User: The target is the co-chaperone DjlA N-terminal domain-containing protein from Cytophagales: MNTNEEVNTLDQSTAEPADLYMGLGSVAYALAKVDGRIQLAEMQTVKELLASVPHGDLALYAFFLRENCGETVEEAYAFGMRRFSNNRKGLTEPLKKQFINILIQIAQAHDDTSRKEQELIKRFRRDLRRL

The starting design is a 65-residue minibinder: MSREERIIRAYKKRFEVEPMPLEIVREAIAKHESEEIKQLILDDWMSVVRKAYRRRLIRRGLLKQ

Co-folded model of the target and the binder:
């Protein structure tokens, strides 16, 4: 069996657009920030979930850039939606569901998902349908 | 020199602080081969950092909103 790395150039996970995951990181920041201060449990969950996706390093970079710089929820959400809008072909229906599931898991990192977190996820589902 | 460059230079000189070191941006860029993604990373960094820097200047009374 051939062990060459040519498979990586044809692998769908390798071919997935990095820009979508940069958008995911930004929207994850918007969600984690929506109640104000990002909670420690949310931070840990974000690190775990985003590290496991394709281009997870870029998703985490986008998240922590915004956390370090104090970007607003609305600016971070808008950036993410621009990434998705700019690459509708790469943003498949399964991928939309996966991104929504990631946000749900982040919101569940502490005792209760807040009303603001619930509304942001609801907004995200709606905005993804309208792309 | 652009207005943003003057503001950034003045901020760094006066306060010796930057929101995120350029080295971290270079590391993120080095992991990707696509020039389009590299440019997106740099553009995003410049936008986010510039906004943060501007907010600090406004808060300190060094720039009018």
């Amino acid at each position: 069996m051939n062990t060459n790395e040519e498979v990586n150039t044809l692998d769908q996970s390798t071919a997935e657009p990095a820009d979508l995951y940069m958008g995911l990181g930004s929207v994850a920041y918007a969600l984690a920030k929506v109640d104000g201060r990002i909670q420690l449990a949310e931070m840990q969950t974000v690190k775990e979930l985003l590290a496991s996706v394709p281009h997870g390093d870029l998703a985490l970079y986008a998240f922590f850039l915004r956390e370090n710089c104090g970007e607003t929820v609305e600016e971070a959400y808008a950036f993410g939606m621009r990434r998705f809008s700019n690459n509708r072909k790469g943003l498949t229906e399964p991928l939309k569901k996966q991104f929504i599931n990631i946000l749900i898991q982040i919101a569940q990192a502490h005792d209760d998902t807040s009303r603001k977190e619930q509304e942001l996820i609801k907004r995200f589902r709606r905005d993804l349908r309208r792309l | 020199m652009s207005r943003e460059e003057r503001i950034i230079r003045a901020y760094k000189k006066r306060f010796e602080v930057e929101p995120m070191p350029l080295e971290i941006v270079r590391e993120a860029i080095a992991k990707h081969e696509s020039e389009e993604i590299k440019q997106l990373i740099l553009d995003d960094w410049m936008s986010v950092v510039r906004k943060a820097y501007r907010r600090r200047l406004i808060r300190r009374g060094l720039l009018k909103q």

Where does it sit?

Model: Its second and third helices lie against a mostly helical site, where the target's Met22, Leu58, Tyr61, Leu65, Cys69 and Phe79 offer hydrophobic surface among charged residues such as Asp19, Asp57 and Arg66. The effect of each substitution is inferred from structure prediction, so structures and outcomes alike are computed, not measured.

User: The first trial pairs p.Leu40Phe with p.Ala52Val in the binder's third helix. Leu40 contacts target Asp19, Met22, Phe79 and Arg83, and Ala52 contacts target Cys69. Is this affinity-enhancing, affinity-reducing or neutral?

Model: Strongly affinity-reducing, by prediction, so the start remains the working design. Phe40 loses Phe79, Val52 keeps Cys69, and binder Arg55 loses its hydrogen bond to the Cys69 backbone. Added bulk may shift the helix, but neither substitution can be singled out.

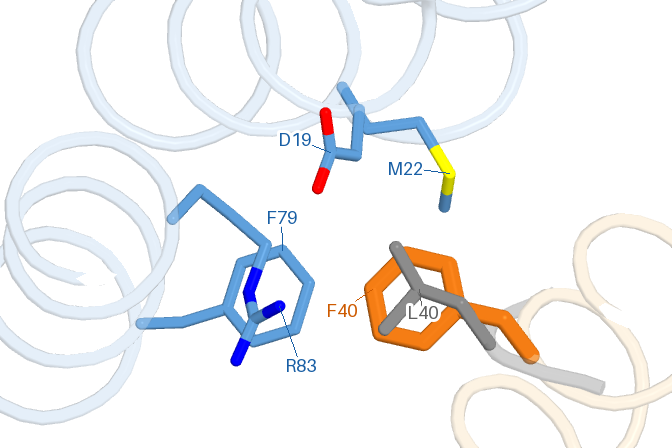
The p.Leu40Phe substitution, old side chain gray and new orange, with target Asp19, Met22, Phe79 and Arg83 in blue. Here and below, any dashes link polar atoms that lie close in one sampled model; the text follows the consensus of the predictions, so the two can differ.

User: Take p.Lys31Leu with p.Val49Ser. Lys31, in the second helix, forms a salt bridge with target Asp57; Val49, in the third, grazes target Cys69. Tighter, looser or the same?

Model: Looser in the model, and both are dropped. Leu31 touches Asp57 but cannot pair with its charge, and Ser49 makes no lasting contact. Serine also favors helices only weakly, so either change could contribute.

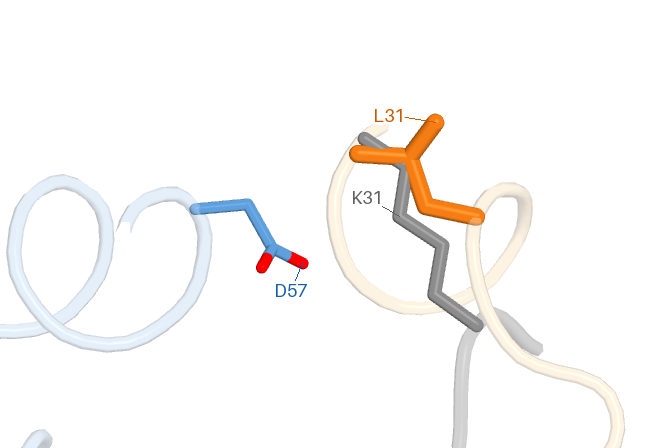
The p.Lys31Leu substitution beside target Asp57.

User: Ile37, in the third helix, rests on target Ala18 and Asp19. Does p.Ile37Val improve binding?

Model: No, predicted binding stays about the same, so isoleucine remains. The shorter valine keeps only Ala18. Binder Lys31's salt bridge also disappears, suggesting it is dispensable.

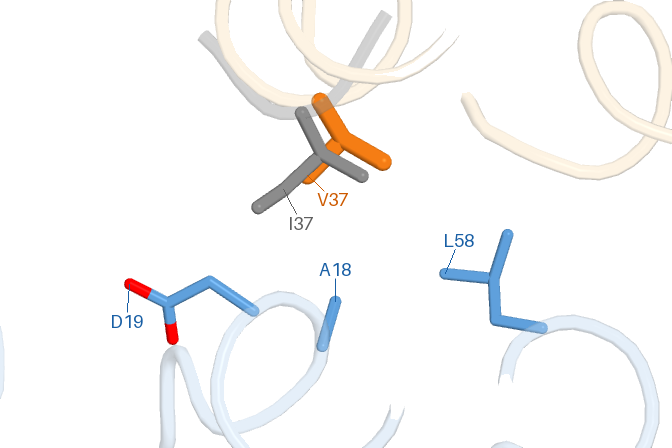
The p.Ile37Val substitution with target Ala18, Asp19 and Leu58.

User: Ala28, in the second helix, touches target Tyr61. Does p.Ala28Gln hurt or help?

Model: It helps predicted binding and joins the working design. Gln28 keeps Tyr61 and reaches target Leu58, so the longer side chain probably covers surface that alanine leaves open.

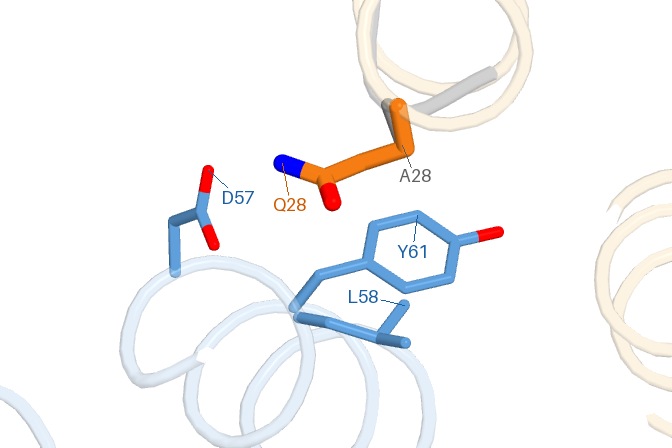
The p.Ala28Gln substitution with target Asp57, Leu58 and Tyr61.

User: Ser47, in the third helix, has no regular target contact. Relative to the working design, is p.Ser47Glu tighter or looser?

Model: Neither; computed affinity is similar, and serine stays. Glutamate finds no steady partner either, which may explain the indifference.

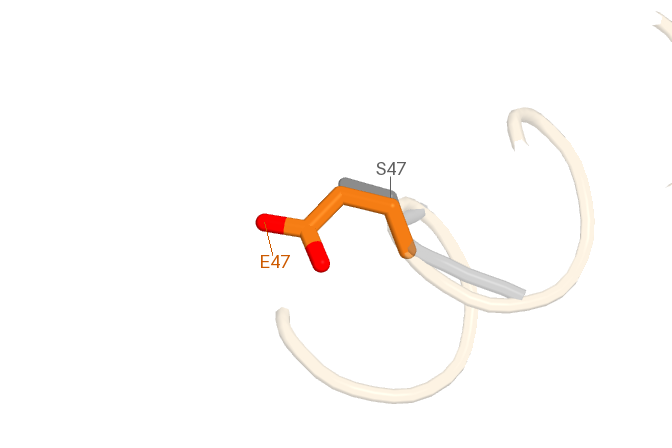
The p.Ser47Glu substitution, with no target residue near enough to draw.

User: Ser34, in a binder loop, also lacks a steady contact. How would you classify p.Ser34Asp?

Model: Neutral by prediction, and not adopted. Asp34 doesn't engage the target, so its charge probably matters little.

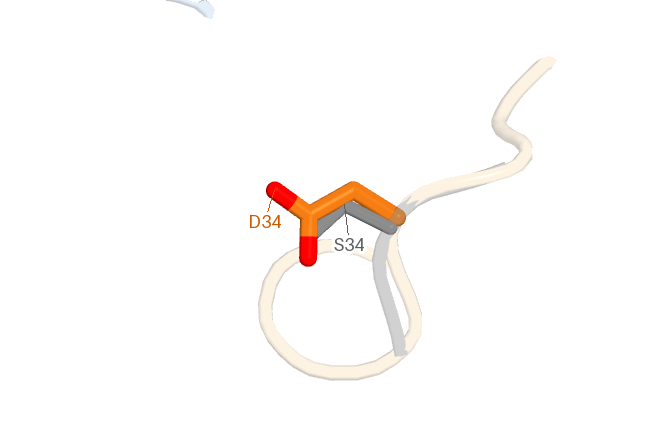
The p.Ser34Asp substitution, with no target residue within drawing range.

User: Now p.His32Met with p.Val48Tyr. Loop residue His32 brushes target Ala18, His55 and Leu58; Val48, in the third helix, sits against target Leu65 and Cys69. What is the verdict?

Model: Much looser in the model, so neither is kept. Met32 contacts Ala18, and Tyr48 adds target Asn68. However, binder Ile41 loses target Tyr61, Ala52 loses Cys69, and Arg55 loses its salt bridge to target Glu75. The large ring may pry the helix away, though the methionine could also be responsible.

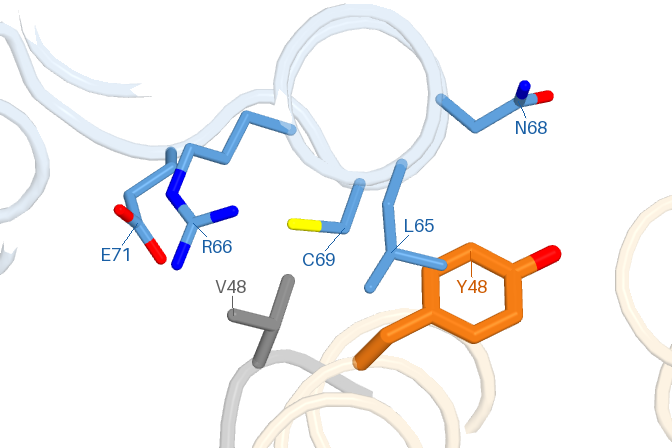
The p.Val48Tyr substitution with target Leu65, Arg66, Asn68, Cys69 and Glu71.

User: Ile24, in the second helix, leans on target Tyr61. Does p.Ile24Leu bind better?

Model: No, expected binding barely moves, and isoleucine stays. Leu24 has no steady target contact, so that touch on Tyr61 seems to count for little.

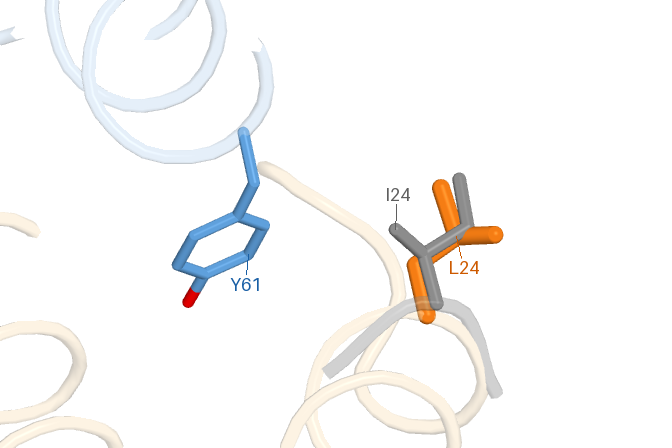
The p.Ile24Leu substitution near target Tyr61.

User: Back at Ile37, against target Ala18 and Asp19, does p.Ile37Phe help or hurt?

Model: Neither, as predicted, so it is set aside. The ring adds target Glu16, Met22 and Leu58, while binder Leu40 loses target Asp19, Met22 and Phe79. Gains and losses may cancel.

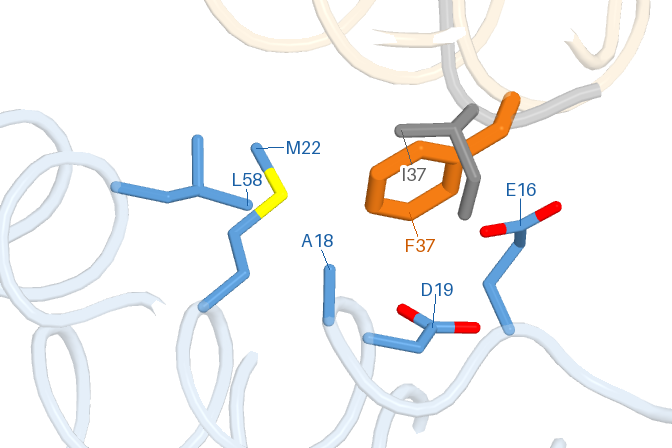
The p.Ile37Phe substitution with target Glu16, Ala18, Asp19, Met22 and Leu58.

User: Ala52 touches target Cys69. Is p.Ala52Arg tighter or looser than the working design?

Model: Neither; modelled affinity roughly matches, and alanine stays. Arg52 keeps Cys69 without gaining a salt bridge. Its flexible chain can presumably bend clear of the interface.

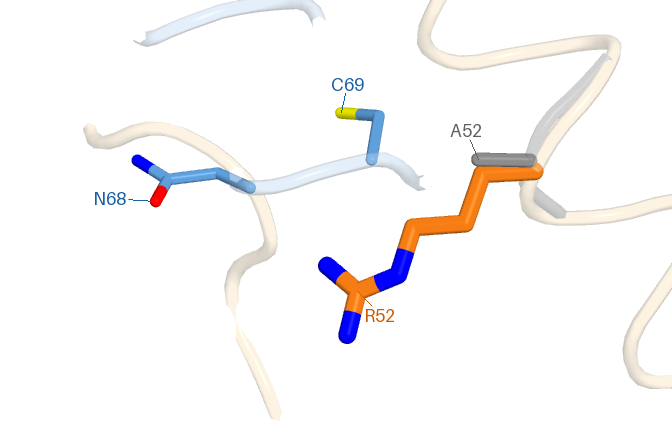
The p.Ala52Arg substitution with target Asn68 and Cys69.

User: This trial combines p.Ser34Asp and p.Ser47Glu, replacing both serines that lack steady contacts. Enhancing, reducing or neutral?

Model: Predicted neutral, like each alone, and the pair is not retained. Neither acid holds on to the target, which probably explains it.

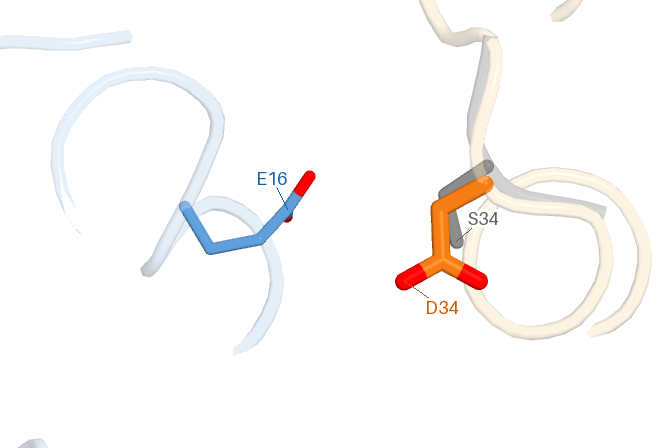
The p.Ser34Asp substitution with target Glu16.

User: Val25, in the second helix, contacts target Tyr61. Your verdict on p.Val25Leu?

Model: About the same predicted binding, so valine remains. Leu25 only skims Tyr61, suggesting that a longer hydrophobic chain adds no useful packing here.

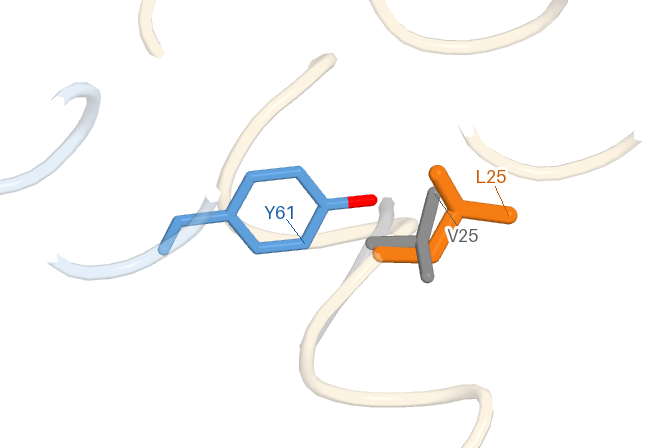
The p.Val25Leu substitution beside target Tyr61.

User: Lys31 pairs with target Asp57. Does p.Lys31Arg strengthen binding?

Model: No, computed binding is essentially level, and lysine stays. Arginine keeps the salt bridge and lies against Asp57, apparently one positive charge standing in for another.

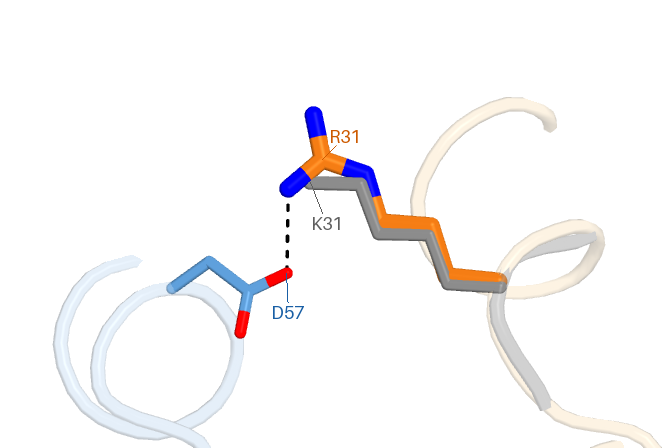
The p.Lys31Arg substitution beside target Asp57.

User: Leu40 meets target Asp19, Met22, Phe79 and Arg83. Does p.Leu40Met hurt or help?

Model: Neither in the prediction, so leucine stays. Flexible Met40 keeps all but Phe79. Losing that contact is therefore unlikely, by itself, to explain the result for p.Leu40Phe with p.Ala52Val.

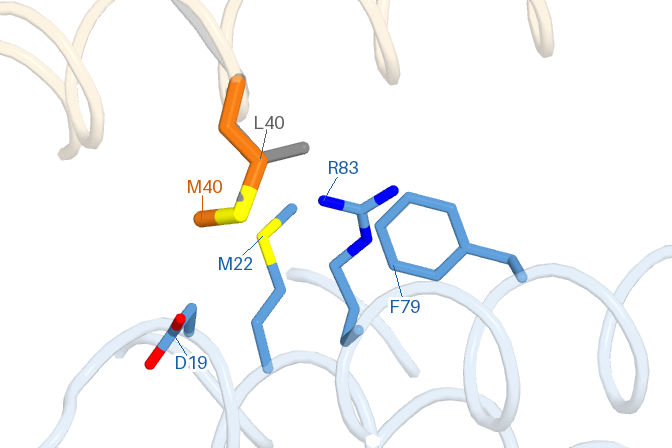
The p.Leu40Met substitution with target Asp19, Met22, Phe79 and Arg83.

User: From the same leucine and contacts, is p.Leu40Ile tighter or looser?

Model: Neither; predicted affinity is comparable, and the working design is unchanged. Ile40 retains only target Arg83, so the contacts don't explain why this costs so little.

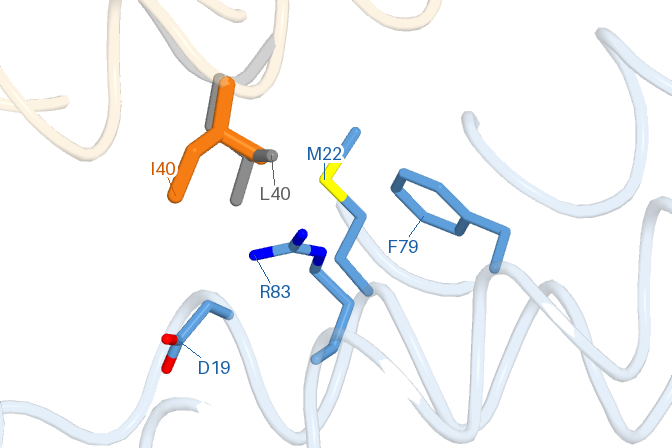
The p.Leu40Ile substitution with target Asp19, Met22, Phe79 and Arg83.

User: Consider p.Met20Ile with p.Asp44Thr. Met20, in the second helix, contacts target Tyr61 and Leu65. Asp44, in the third, touches target Met22 and Phe79 and forms a salt bridge with target Arg66. How do you classify the pair?

Model: Strongly affinity-enhancing, by prediction, and both enter the working design. Ile20 moves to target Asn68. Thr44 gives up the salt bridge, keeps Met22 and Phe79, and adds Tyr61. Binder Pro21 now reaches target Cys69 and Ile24 gains Leu65 and Asn68, while Lys31 loses its salt bridge and Ile37 leaves target Ala18 and Asp19. Threonine may spare the cost of burying a charge among hydrophobic residues, and isoleucine may let the second helix resettle, but their shares cannot be separated.

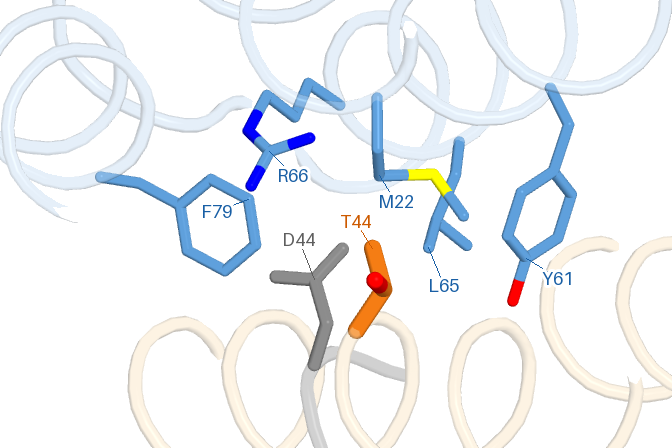
The p.Asp44Thr substitution with target Met22, Tyr61, Leu65, Arg66 and Phe79.

User: Which design is best overall?

Model: The one carrying p.Met20Ile, p.Ala28Gln and p.Asp44Thr, with a confidently modelled interface and far better predicted binding than the start: MSREERIIRAYKKRFEVEPIPLEIVREQIAKHESEEIKQLILDTWMSVVRKAYRRRLIRRGLLKQ

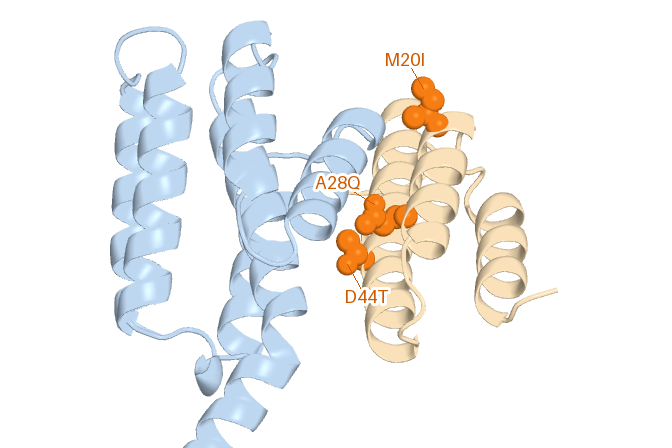
The final complex, target pale blue and binder pale orange, with side chains that differ from the start as orange spheres.

User: What does this target want from a binder?

Model: The predictions favor covering target Met22, Leu58, Tyr61, Leu65, Cys69 and Phe79 with uncharged side chains. Binder Ile24, Leu40, Ile41, Trp45 and Val48 supply hydrophobic packing, and position 28 prefers glutamine's reach to alanine. Isoleucine at 20 and small, neutral threonine at 44 are favored as a pair.

Polar contacts line the edges: binder Gln28 and His32 hydrogen-bond to target Asp57, Lys51 pairs with target Glu71, and Arg55 engages target Glu75 and the Cys69 and Gly70 backbone.

The predictions disfavor Phe40 with Val52, Met32 with Tyr48, and Leu31 with Ser49. They suggest caution with aromatic bulk at 40 and 48, although it is tolerated at 37, and show no benefit from acids at 34 or 47.